The target is a heme-binding protein from Clostridium, or possibly one domain of it. Its sequence is: MIDLNENKYLNLKIATHVIEAVQQIANNYGTPVVIAIANEWGTPIAIHFMDEALPASFDIALNKAYTSATVRLSTEEIRELSRDGGELFGINNSNNNKIVSFPGGFTLKINEKVVGGVGVSGGTAKYDNELAFLAKEIYGEVIKWMITQN

The site is a helical surface formed by target residues between K13 and Y29 and between E130 and Q149. Hydrophobic side chains such as I14, I25, I138, V142 and W145 lie among polar ones such as H17, E20, Q24 and E141.

The binder, a 66-residue minibinder, meets this site mainly through its third helix. It starts as: SLLELLQAAGGTPEELAAAFRQYQEQLVAEYQAENGPTDEEETQELLDRSEFVGERIIEVVEKIKQ

Predicted complex (target, then binder):
Amino acid sequence: MIDLNENKYLNLKIATHVIEAVQQIANNYGTPVVIAIANEWGTPIAIHFMDEALPASFDIALNKAYTSATVRLSTEEIRELSRDGGELFGINNSNNNKIVSFPGGFTLKINEKVVGGVGVSGGTAKYDNELAFLAKEIYGEVIKWMITQN
Amino acid sequence: SLLELLQAAGGTPEELAAAFRQYQEQLVAEYQAENGPTDEEETQELLDRSEFVGERIIEVVEKIKQ
Repeated sequence: MIDLNENKYLNLKIATHVIEAVQQIANNYGTPVVIAIANEWGTPIAIHFMDEALPASFDIALNKAYTSATVRLSTEEIRELSRDGGELFGINNSNNNKIVSFPGGFTLKINEKVVGGVGVSGGTAKYDNELAFLAKEIYGEVIKWMITQN
Repeated sequence: SLLELLQAAGGTPEELAAAFRQYQEQLVAEYQAENGPTDEEETQELLDRSEFVGERIIEVVEKIKQ
């Protein structure tokens, strides 16, 4: 019997510590960003606006976290599926224009189940996507540890 | 591999360091399998990046334990 309590594996404490780890990586690289984590319903859990990050990146990071969590795909996967003629063409106009179809957002998963999303905005698309990917990887390793401890 | 590092969180510093080195070696090997051989500079960049990221993972685990 699997007990996947959302609050045990994705909550403010875990989200904040994952965000702080990514923030340290961004500080090391020298470009400030906005980092957001949302739950599986797309509700924001935490957001850090690094000093000097672009003001526009606040909503963009939130929407990347929302998109990844609720569409259950990374925002770069959505970009590929939303090209002209693709099956998700036009998705960026859905949900009151909250769907982001460019890189910088990833799902947060326990095993294969999406439990949330992370979004990063502030640098180039490649830079933002790398940081969001690291957030997903950090979260994944933390979850593996927590499951093994129980 | 990193799971082994996290499971040894209560272990000695030397045991944690060994688990971490195994994790780094695995990441380099996975990159090479996907992208081909790396020269010394590329390999060192992968090791440095994996070290920094791995330290962040350990820090997150330690903070959650508190």

All structures and effects on binding described here are computed, not measured. Each variant is compared with the baseline, the best design up to that point.

What happens with R56W, in the binder's third helix? It is predicted to be deleterious and is discarded. R56 lies against the target's A21, Q24 and I25 and hydrogen-bonds to Q24, whereas the tryptophan variant cannot be placed reliably. A rigid ring probably cannot copy arginine's combination of a slender stem and a polar tip.

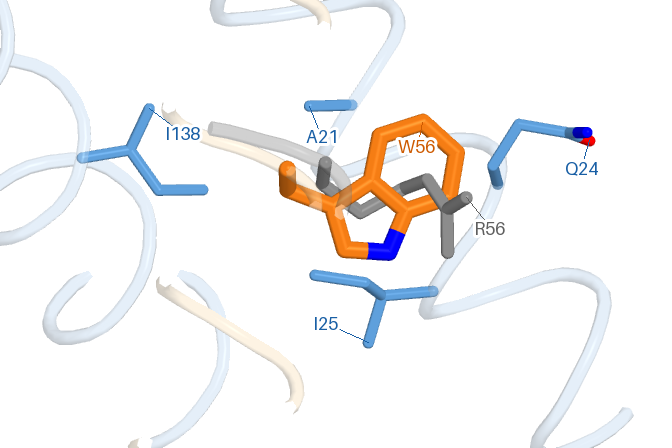
R56W near target A21, Q24, I25 and I138, with the old side chain gray, the new one orange and target residues blue. Here and below, any dashes link polar atoms that lie close in one sampled model; the discussion ignores those that don't recur across predictions.

How does L2F/E59Q/K65S fare? Together these mutations are predicted to be neutral, so the baseline stays. In the first helix, L2 grazes the target's E141, while F2 has no lasting contact. In the third, position 59 skims target Q24 either way, and the short S65 gives up most of lysine's contact with target W145. Binder V60 gains contact with target V18. Small gains and losses may cancel.

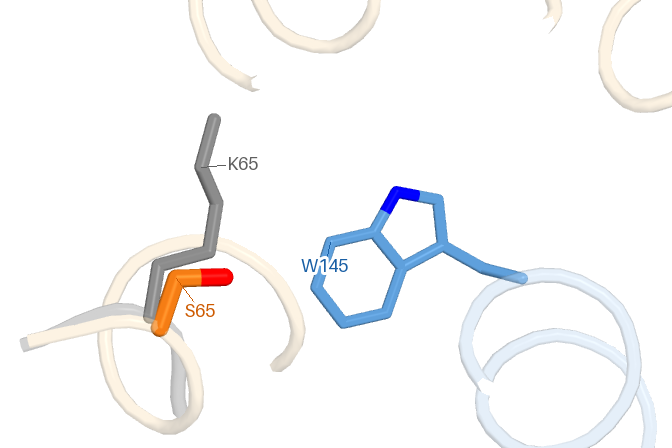
K65S beside target W145.

What about K63R, in the third helix? The predicted effect is neutral, and lysine is kept. K63 rests against the target's H17 and forms a salt bridge with E20. Arginine retains the positive charge, but the variant's placement is uncertain, so the bridge may or may not survive.

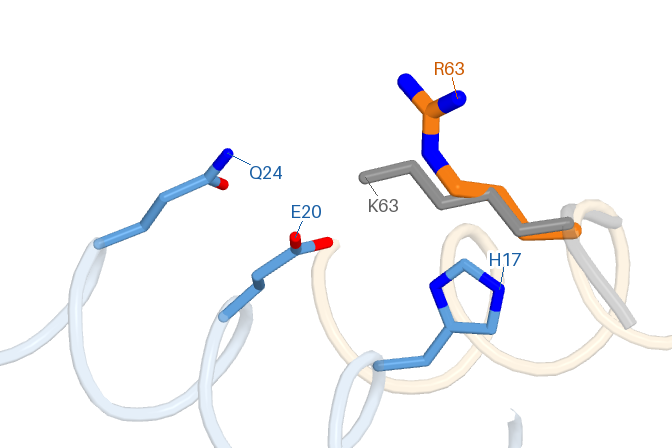
K63R with target H17, E20 and Q24.

What does I64Y do, near the end of that helix? This mutation is predicted to be deleterious and is dropped. I64 touches the target's I14, and its backbone hydrogen-bonds to K13. With tyrosine no dependable arrangement emerges, perhaps because the long ring is too bulky for this spot.

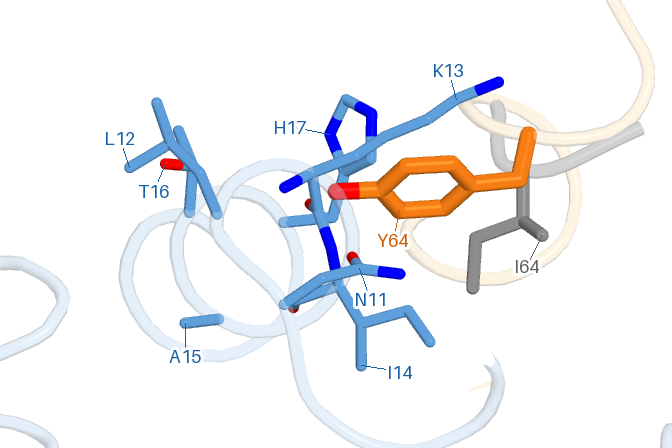
I64Y, overlaid on the earlier design's pose, with target residues N11 through H17.

What is the effect of R49Y, earlier in the third helix? It is predicted to be neutral and is not adopted. R49 only brushes the target's Y29 and E130, so there may be little to lose at this stage. Where the tyrosine would sit is unresolved.

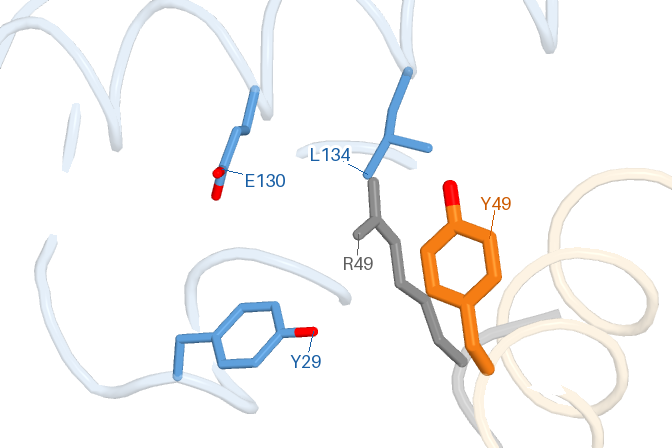
R49Y near target Y29, E130 and L134.

How does the third helix take V60R? The prediction is deleterious, and valine stays. V60 fits against the target's H17 and V142, between the two stretches that form the site. The arginine variant has no trustworthy placement, plausibly because a long, charged side chain suits this enclosed position poorly.

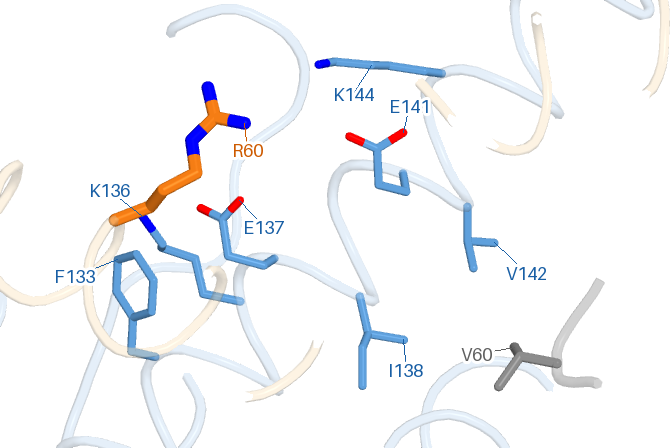
V60R, overlaid on the earlier design's pose, with target residues including I138, E141 and V142.

What comes of Q7H, in the first helix? It is predicted to be neutral, leaving the baseline unchanged. Q7 lightly touches the target's W145, T148 and Q149, and H7 grazes only T148. Binder S1 and the backbone of L3 gain hydrogen bonds to target E141, without a net computed benefit.

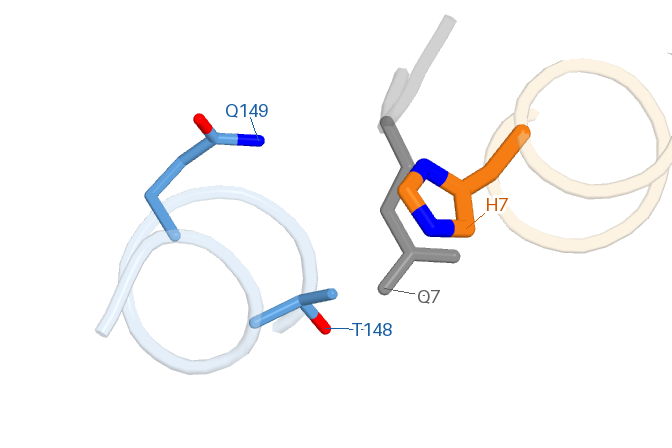
Q7H near target T148 and Q149.

And L2N, at the start of that helix? This too is predicted to be neutral and is set aside. L2 makes only glancing contact with the target's E141, which may explain why a small polar replacement is tolerated, although the variant's position is uncertain.

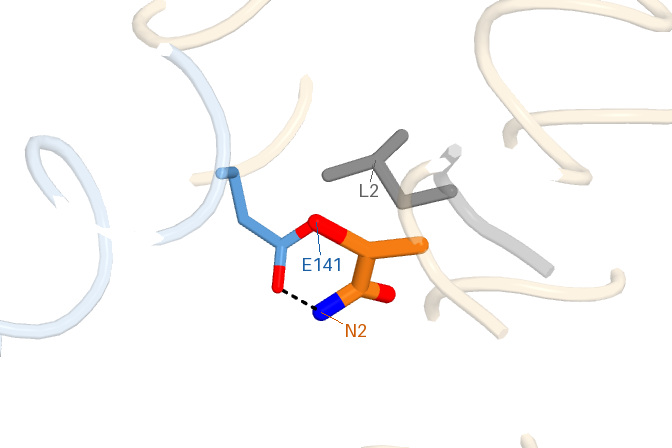
L2N beside target E141.

What does K63Q do? Its predicted effect is neutral, and K63 remains. Glutamine keeps the contact with the target's H17 but, being uncharged, loses the salt bridge to E20. That bridge therefore seems to contribute little.

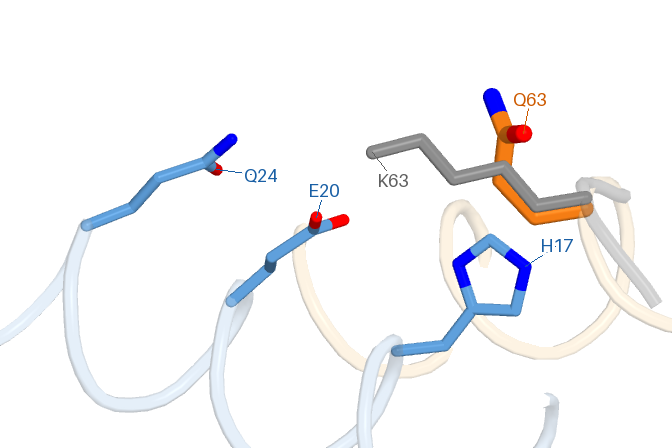
K63Q with target H17, E20 and Q24.

How does L6N, in the first helix, turn out? It is predicted to be neutral and is not retained. L6 leans against the target's E141, and the asparagine variant cannot be positioned with confidence. The result suggests, tentatively, that a hydrophobic side chain is not essential here.

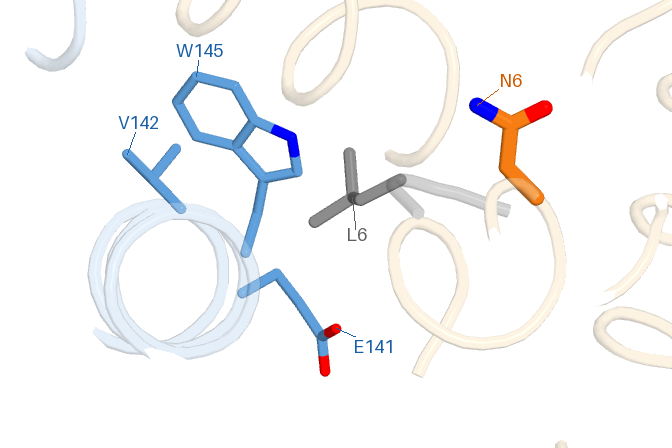
L6N, overlaid on the earlier design's pose, with target E141, V142 and W145.

What happens with I64L? It is predicted to be beneficial and becomes the baseline. Isoleucine offers contact with the target's I14 and a backbone hydrogen bond to K13. Leucine lacks that bond but nestles against K13, I14, H17 and W145. Branching farther from the backbone apparently lets it reach both sides of the site without the bulk of tyrosine.

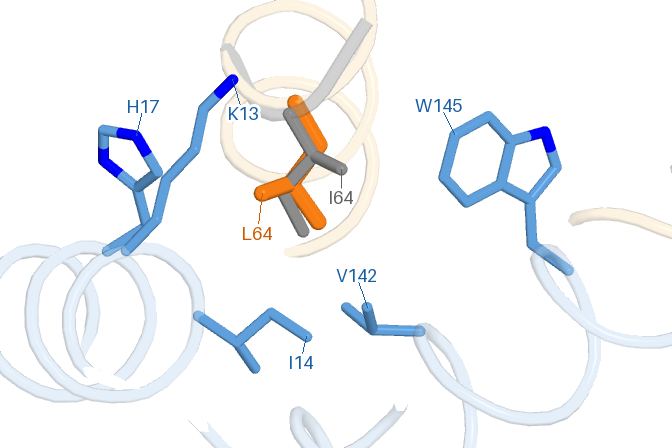
I64L among target K13, I14, H17, V142 and W145.

What about L27E, in the binder's second helix? This mutation is predicted to be beneficial and is carried forward. Neither leucine nor glutamate makes lasting contact with the target, although the backbone of binder L3 gains a hydrogen bond to target E141. The effect may be indirect, and the contacts do not really explain it.

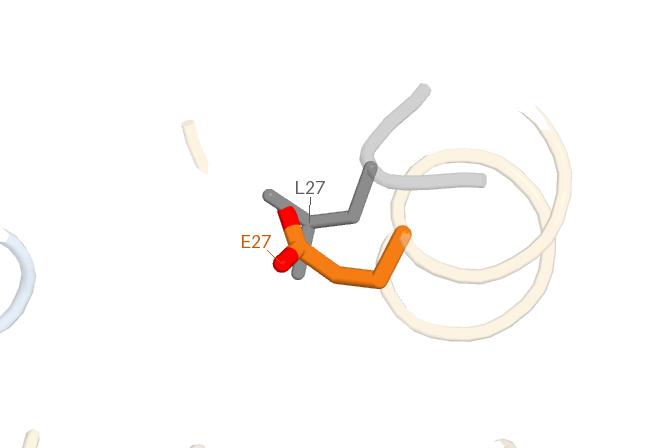
L27E, with no target residue close enough to be drawn.

How does L3M, in the first helix, compare? It is predicted to be beneficial and joins the baseline. Like leucine, methionine touches the target's E141 and W145 and hydrogen-bonds to E141 through its backbone. The differences lie elsewhere: binder S1 and E4 now meet target K144, E4 with a salt bridge, while binder R56 loses contact with target A21. The flexible methionine may let the first helix settle differently.

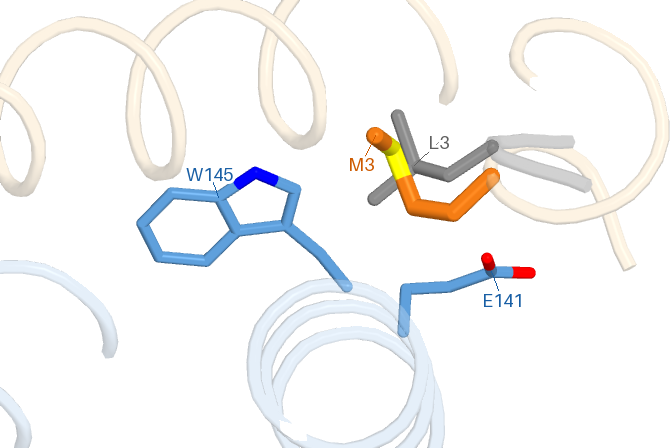
L3M with target E141 and W145.

What results from F52I/I57V/K65Q, all in the third helix? The combination is predicted to be beneficial, and all three mutations are kept. F52 spans the target's Q24, I25 and N28, whereas I52 touches only I25. V57 preserves isoleucine's contacts with target I138 and E141, and Q65 lies against W145 as lysine does.

Elsewhere, binder E4 reaches target T148 and binder Y23 reaches E141, while S1 and M3 lose their interactions with E141. Binder E27 also comes near the like-charged target E137. Smaller side chains may let the helices seat better, but no single mutation can be credited.

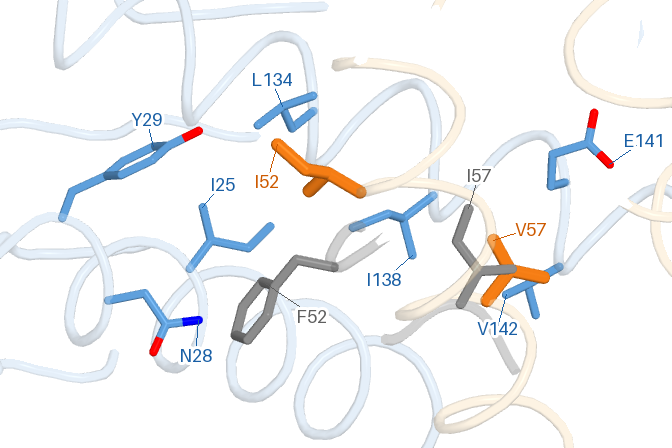
F52I and I57V with target residues including I25, N28, I138 and E141.

What does R49D/V53A/L64Q do along the same helix? It is predicted to be strongly deleterious, and the baseline stands. By now R49 forms a salt bridge with the target's E130 and lies against F133, V53 touches E137 and I138, and L64 fills the space by I14 and W145. The variant cannot be placed reliably. Aspartate could repel E130, alanine offers less hydrophobic surface, and glutamine puts a polar group in leucine's place. Any of these could contribute.

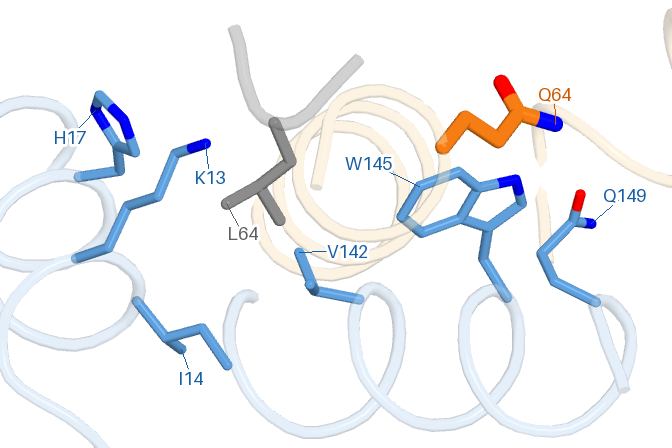
L64Q, overlaid on the earlier design's pose, with target residues including K13, I14, H17 and W145.

How does Y23W, in the second helix, fare? It is predicted to be neutral, so tyrosine stays. Both rings rest against the target's E141, and tryptophan adds a hydrogen bond to it. Binder L2 also gains contact with E141, E27 forms a salt bridge with target K144, and V57 reaches target V142. These additions bring no clear computed advantage.

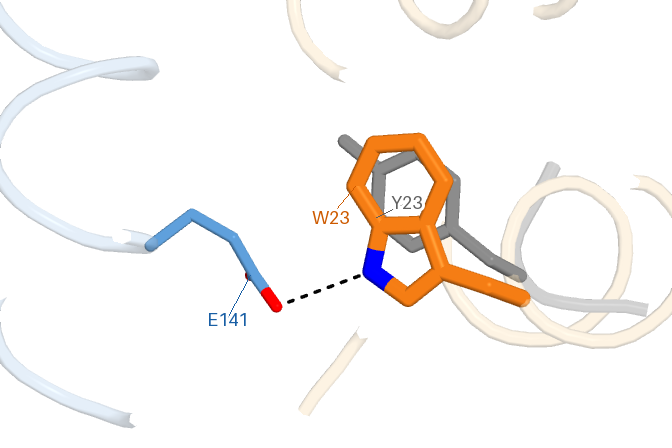
Y23W beside target E141.

The best design overall carries L3M/L27E/F52I/I57V/I64L/K65Q. It is predicted to be far better than the start, with a confidently modelled interface. Its sequence is: SLMELLQAAGGTPEELAAAFRQYQEQEVAEYQAENGPTDEEETQELLDRSEIVGERVIEVVEKLQQ

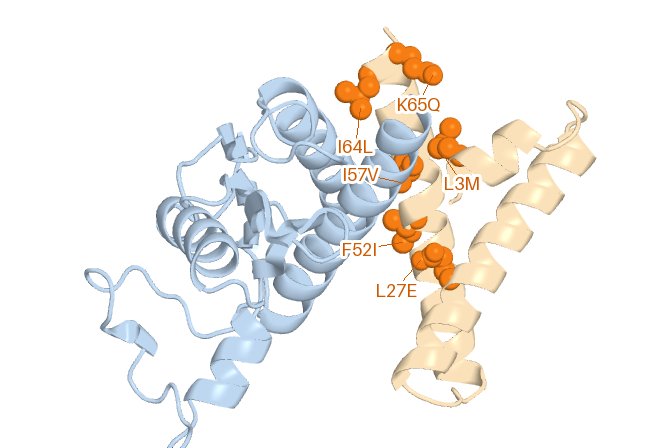
The final complex, with the target pale blue, the binder pale orange and side chains that differ from the start as orange spheres.

What does this target want from a binder? The predictions favor a helix that presents modestly sized aliphatic side chains. Binder I52 meets target I25, V53 and V57 cover I138, V60 sits by H17 and V142, and V61 meets W145. At binder position 64, leucine is favored for spanning the target's I14, H17 and W145. Arginine suits position 56, combining nonpolar contact with a hydrogen bond to target Q24. Methionine at binder position 3, against W145, is also favored, as is glutamate at 27, for less evident reasons.

Binder positions 2, 6, 7 and 63 appear more tolerant, and extra polar contacts at the edges do not reliably improve predicted binding. The predictions argue against tryptophan at 56, arginine at 60 and tyrosine at 64, and against simultaneously reversing the charge at 49, trimming 53 and making 64 polar.